# Side-chain substitutions in a nanobody against an AAA+ lid domain

The surface covered by this nanobody consists of a largely nonpolar helical face and two neighboring loops, the longer of them rich in acidic residues. It belongs to an AAA ATPase AAA+ lid domain-containing protein from Euteleostomi, and the binder engages it mainly through CDR3.

Target sequence: MGQREQILKLILENESVDHSVNLVDVSRETDGFSGSDLREMCRDAALLCVRDFVHAQNDSPTEDFIRPIHQSDLQKAVGKMKKSKMAGGHGGLLHAALD

Starting nanobody: QVQLVESGGGVVQPGRSLRLSCAASGSTSGIFRMGWYRQAPGKQRELVASIDTGTGSTNYADSVKGRFTISRDNSKNTMYLQMNSLKPEDTAVYYCYANAIIFLGLFSAKAKLYWGQGTQVTVSS

Here is the predicted structure of the unmutated complex.
């Protein structure tokens, strides 16, 4: 947990991240995540920021900075990664867990 | 970086057609929208048409709706503007543009604009 928090701090050290982001909470939710999992998760969160920008743009060409990563972006990325890891790693027992 | 090269401009009579092409090269994977602006002498540059590279959604200026069609080919690196029923009011330099996401760090990004050098379209009787 503390190790994952430090990895997240290093990954995000020079990136655009909202001041309210709580990496302790993110580290608590990412038990079993490798360093590469955490980097991919942060990339997924950043891509949500890009998606919001692209979807909000109308017909006018524009230059602007993409908004900072917020806690909700990271929470969504955690959920996506958990879903991916469960699909790949558990052999399908989740739905048939009653068997 | 993105480089854009327009082609297909020329001199035509009213009522005729032209097809403009815009070839994109360089770091094109971040392009999320492409389109055309035009600028007539003494006027401000105005949007003509745009296309979203992800959804294929298009938009047109009211003055060209029903006459112009924007499209991309299968390669997605070349965009076209089919200009039918041309009018003298369509006379302008036509500029291709691309709007692209550029990453400044691993995850921090900005949107940037790229412009072609322009191609002249002249509609005269």
């Amino acid at each position: 947990m503390g190790q994952r928090e430090q990895i997240l701090k290093l990954i995000l050290e020079n990136e655009s991240v909202d001041h309210s982001v709580n990496l302790v909470d993110v580290s608590r939710e990412t038990d079993g995540f490798s360093g590469s999992d955490l980097r991919e998760m942060c990339r997924d969160a950043a891509l949500l920021c890009v998606r919001d920008f692209v979807h909000a743009q109308n017909d006018s060409p524009t230059e602007d900075f993409i908004r900072p990563i917020h806690q909700s972006d990271l929470q969504k990325a955690v959920g996506k990664m958990k879903k991916s890891k469960m699909a790949g790693g558990h052999g399908g027992l989740l739905h048939a867990a009653l068997d | 970086q993105v480089q854009l090269v327009e082609s297909g401009g020329g001199v035509v009579q009213p009522g005729r057609s032209l097809r403009l092409s815009c070839a994109a090269s360089g770091s094109t994977s971040g392009i999320f929208r492409m389109g055309w602006y035009r600028q007539a002498p003494g006027k401000q540059r105005e949007l003509v048409a745009s296309i979203d590279t992800g959804t294929g959604s298009t938009n047109y200026a009211d003055s060209v709706k029903g006459r112009f069609t924007i499209s991309r080919d299968n390669s997605k690196n070349t965009m076209y503007l089919q200009m039918n029923s041309l009018k003298p009011e369509d006379t302008a330099v036509y500029y291709c543009y691309a709007n692209a996401i550029i990453f400044l760090g691993l995850f921090s990004a900005k949107a940037k604009l790229y412009w072609g050098q322009g191609t002249q379209v002249t509609v005269s009787s």

Residues are numbered sequentially along each chain, rather than by an antibody convention. All structures and outcomes here are computed, and none reflects a measured affinity. Each variant is made from, and compared with, the best design so far.

## A to T at position 109

In CDR3, A109 rests against target I66 and forms a backbone hydrogen bond with it. Threonine here is disfavored by the calculation. It keeps both interactions and reaches target V50, while binder K112 gains a salt bridge to target E63 and binder R33 loses target Q57. The branched side chain may shift the loop slightly.

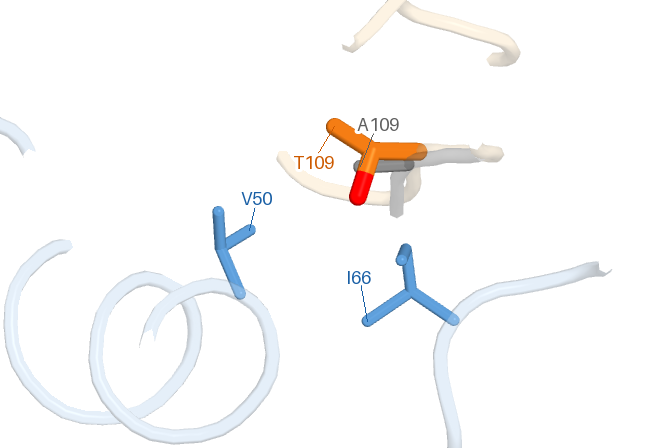
A to T at position 109 beside target V50 and I66, with the old side chain gray, the new one orange and target residues blue. The close-ups each come from a single predicted structure, whose polar contacts are dashed; a bond that most other predictions lack is treated as absent in the text.

## L to W at position 113

L113, also in CDR3, lies against target P61, T62 and E63, and its backbone bonds to E63. With tryptophan, the modelled interface deteriorates sharply. No reliable binding arrangement emerges, perhaps because the indole is too large for this site.

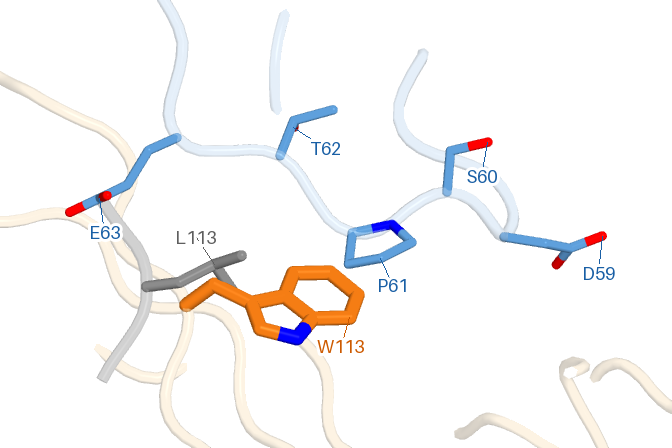
L to W at position 113, with target residues D59 through E63.

## F to Y at position 32

F32 in CDR1 contacts target F53 and V54. Tyrosine is predicted to be harmless but no improvement, so phenylalanine stays. The new ring keeps V54 and trades F53 for Q57, which binder R33 no longer lies against. This partly polar edge seems to accommodate a hydroxyl.

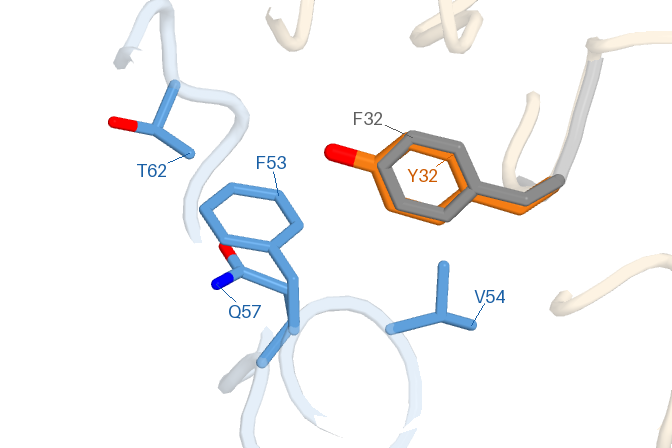
F to Y at position 32, with target F53, V54, Q57 and T62.

## L to N at position 113

Asparagine replaces the leucine that spans target P61 to E63. Predicted affinity decreases greatly. N113 retains only E63, while binder Y37 and Y97 lose target P61 and binder F32 loses target F53. A polar amide probably cannot sustain the nonpolar cluster around the proline.

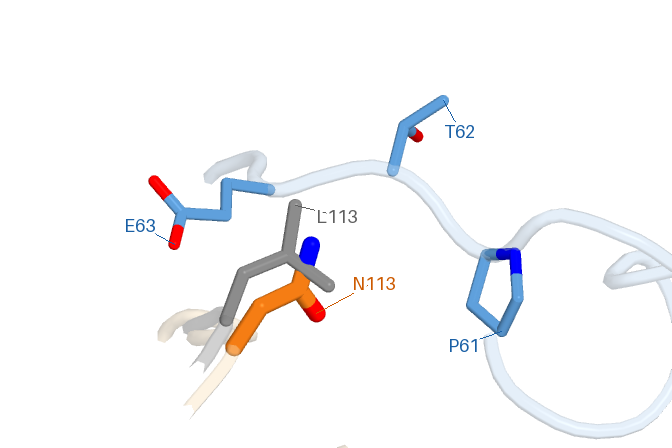
L to N at position 113, with target P61, T62 and E63.

## A to Y at position 111

A111 in CDR3 touches target F53 and pairs its backbone with that of D64. Tyrosine brings a large predicted loss. The complex cannot be modelled with confidence, suggesting that the close backbone pairing leaves no room for a ring.

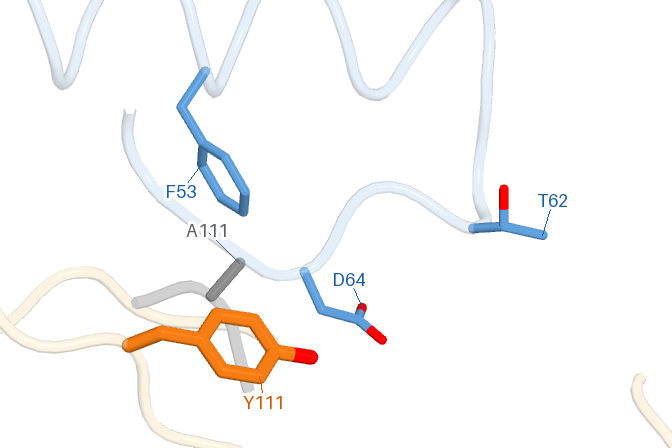
A to Y at position 111, with target F53, T62 and D64.

## L to K at position 106 and L to R at position 113

L106 in CDR3 bonds to target E15 through its backbone, and L113 covers target P61 to E63. The pair is strongly disfavored by the calculation and yields no dependable docking. Neither substitution is isolated, but adding positive charge near acidic residues does not ensure a good fit.

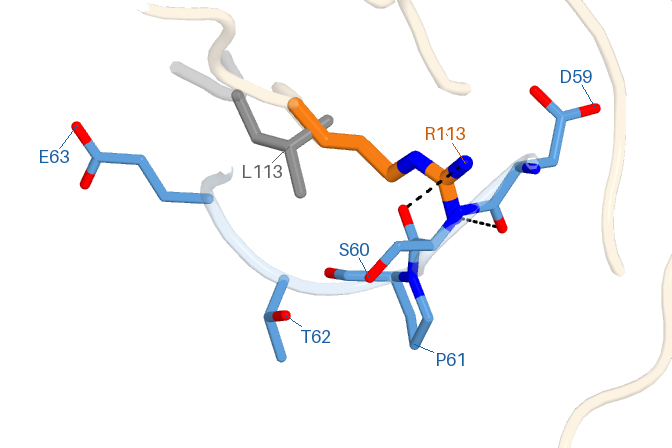
L to R at position 113, with target residues D59 through E63.

## K to N at position 112

K112 in CDR3 only grazes target E63. With asparagine, predicted affinity is essentially unchanged, and lysine is retained. The contact remains marginal, so the charge appears to contribute little.

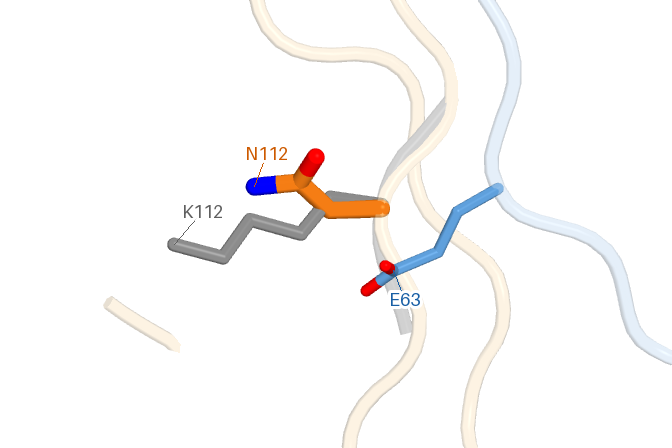
K to N at position 112, near target E63.

## L to V at position 113

Valine shortens the side chain facing target P61, T62 and E63. The modelled interface improves, and this variant becomes the best design so far. V113 preserves all three contacts and the backbone bond, although binder R33 loses target Q57. The contacts do not explain the gain, but a compact hydrophobe may fit more comfortably than leucine, consistent with the losses seen for bulky or polar replacements.

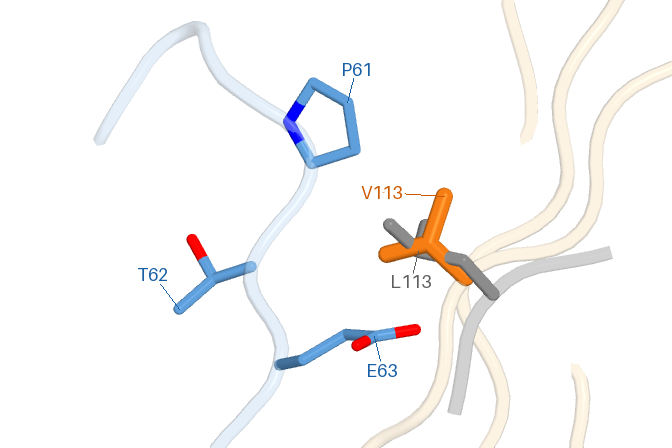
L to V at position 113, with target P61, T62 and E63.

## N to R at position 59

Binder N59, in CDR2, touches and hydrogen-bonds to target D59. Arginine is neutral in the calculation and is not carried forward. It forms a salt bridge with the aspartate, while binder N99 loses target P61. Exchanging one polar interaction for another may offer little net benefit.

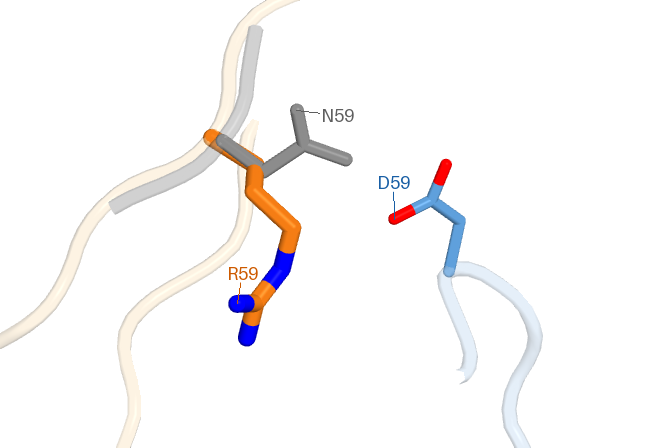
N to R at binder position 59, with target D59.

## F to N at position 32 and L to I at position 106

F32 contacts target F53 and V54, while the backbone of L106 bonds to target E15. Together these substitutions are predicted to be very harmful. N32 keeps V54 and hydrogen-bonds to Q57 but loses F53, which binder I101 now touches; I106 keeps the backbone bond. Removing the aromatic ring is a plausible cause, though the isoleucine may also contribute.

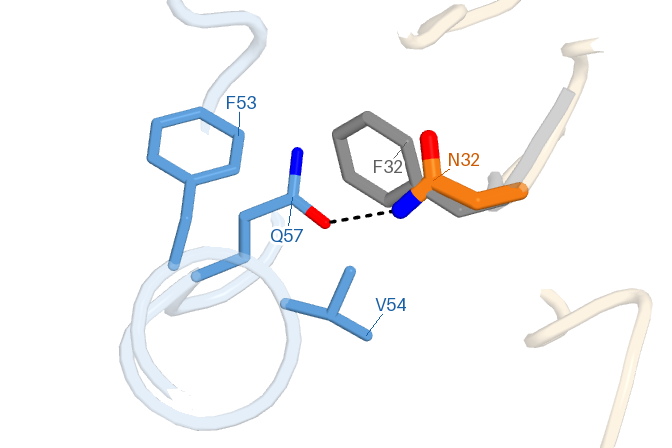
F to N at position 32, with target F53, V54 and Q57.

## I to S at position 101

I101 in CDR3 sits against target V50. Predicted affinity decreases with serine. The smaller residue only skims target V50 and I66, probably leaving this hydrophobic patch poorly covered.

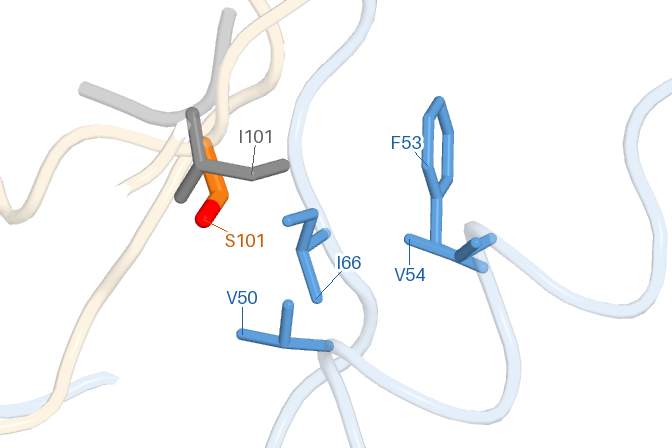
I to S at position 101, with target V50, F53, V54 and I66.

## L to R at position 106 and A to Y at position 111

The backbones of L106 and A111 bond to target E15 and D64, respectively, and A111 also meets F53. The modelled interface deteriorates severely, leaving no trustworthy complex. Tyrosine alone had the same effect earlier, so little can be inferred about the arginine.

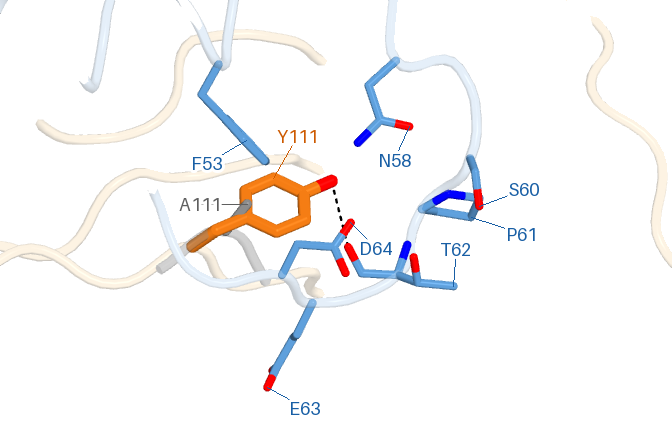
A to Y at position 111, with target F53, N58 and S60 through D64.

## F to W at position 103

F103 in CDR3 makes only faint contact with target V50. Tryptophan is favored by the calculation and joins V113 in the best design so far. W103 lies across target R43, A46, L47 and V50. Binder F107 gives up A46, and binder Y97 gains a hydrogen bond to the backbone of target D59. The larger ring probably covers helical surface that phenylalanine cannot reach.

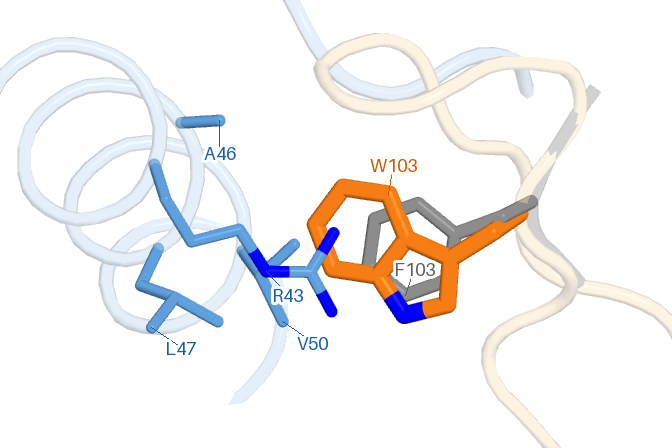
F to W at position 103, with target R43, A46, L47 and V50.

## R to Y at position 33 and S to P at position 108

R33 in CDR1 bonds to the backbone of target N58. S108 in CDR3 hydrogen-bonds to target E15 and the backbone of S16. The result is a large predicted loss. Y33 touches target Q57 and N58 and bonds to the Q57 backbone, while P108 meets A46 and V50 but makes none of the serine's bonds. Binder W103 also cedes target A46 to binder F107. Proline lacks both a hydroxyl and a backbone NH, which could explain the loss, although its effect is not isolated.

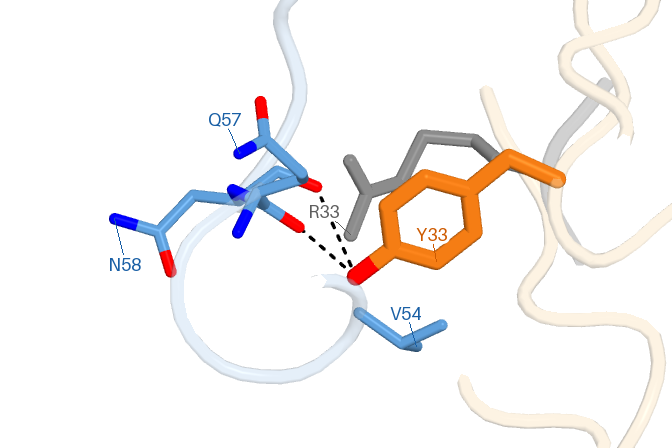
R to Y at position 33, with target V54, Q57 and N58.

## S to Y at position 50 and F to V at position 107

Binder S50, in CDR2, scarcely reaches target D59. F107 contacts target I11, E15, C42 and R43, with a backbone bond to E15. Predicted affinity increases, and both substitutions enter the best design so far. Y50 touches and hydrogen-bonds to target D59, which binder N59 and Y97 release. V107 keeps its backbone bond and contacts target L12, E15, C42, A46 and I69, while binder L106 gains target R39. Either the tyrosine's reach or a snugger fit of valine could account for the gain.

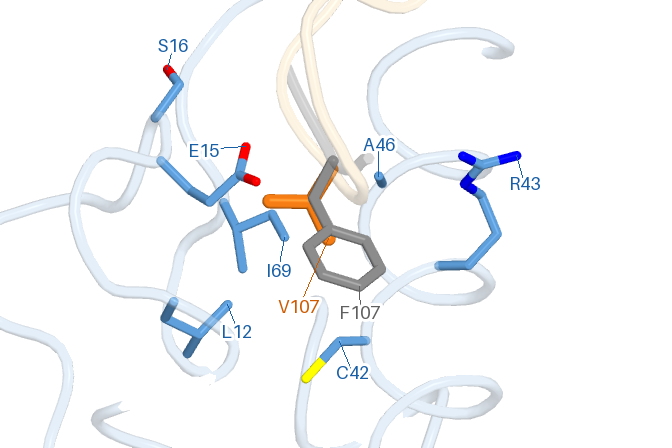
F to V at position 107, with target L12, E15, S16, C42, R43, A46 and I69.

## N to A at position 99 and A to E at position 109

N99 in CDR3 touches target P61 and bonds to the backbone of T62, while A109 pairs with target I66. The calculation strongly disfavors this variant and finds no convincing placement. Deleting a hydrogen bond and crowding a charge into nonpolar surroundings are both possible causes.

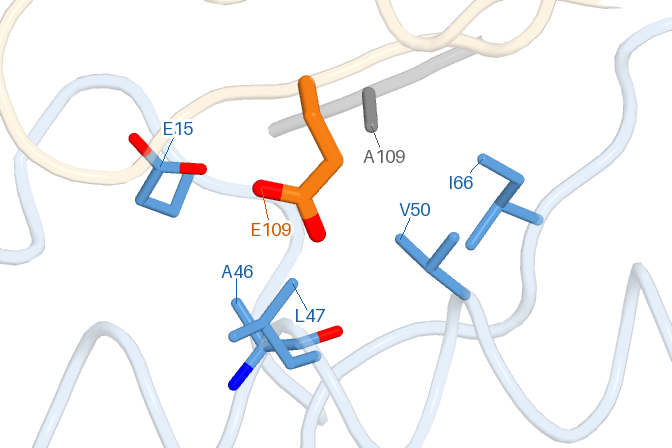
A to E at position 109, with target E15, A46, L47, V50 and I66.

## The resulting design

The best design overall carries Y50, W103, V107 and V113. Its predicted interface is confident and far better than that of the starting nanobody.

Final sequence: QVQLVESGGGVVQPGRSLRLSCAASGSTSGIFRMGWYRQAPGKQRELVAYIDTGTGSTNYADSVKGRFTISRDNSKNTMYLQMNSLKPEDTAVYYCYANAIIWLGLVSAKAKVYWGQGTQVTVSS

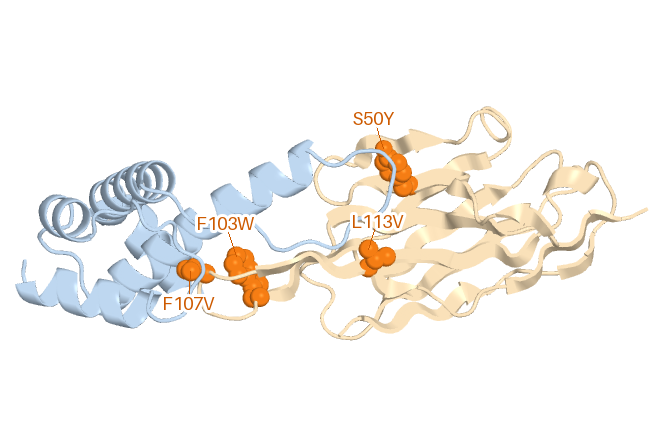
The final complex, with the target pale blue, the binder pale orange and side chains that differ from the start as orange spheres.

## What the predictions favor against this target

CDR3 carries most of the interface. On the helical face around target V50, the predictions favor substantial hydrophobes, namely tryptophan at binder position 103 and isoleucine at 101. Nearby, phenylalanine and tyrosine serve about equally at binder position 32.

Along the acidic loop, the predictions favor compact nonpolar residues, with alanine at binder positions 109 and 111 and valine at 113. Their backbones bond to target I66, D64 and E63. Enlarging these side chains, or placing a polar one at 113, is best avoided, and neither a new salt bridge to target D59 nor the charge at binder position 112 shows a clear benefit.

Less certain, because they come from paired substitutions, are the preferences for binder Y50 together with V107, and for keeping the hydrogen bonds of binder S108 to target E15 and S16 and of binder N99 to target T62.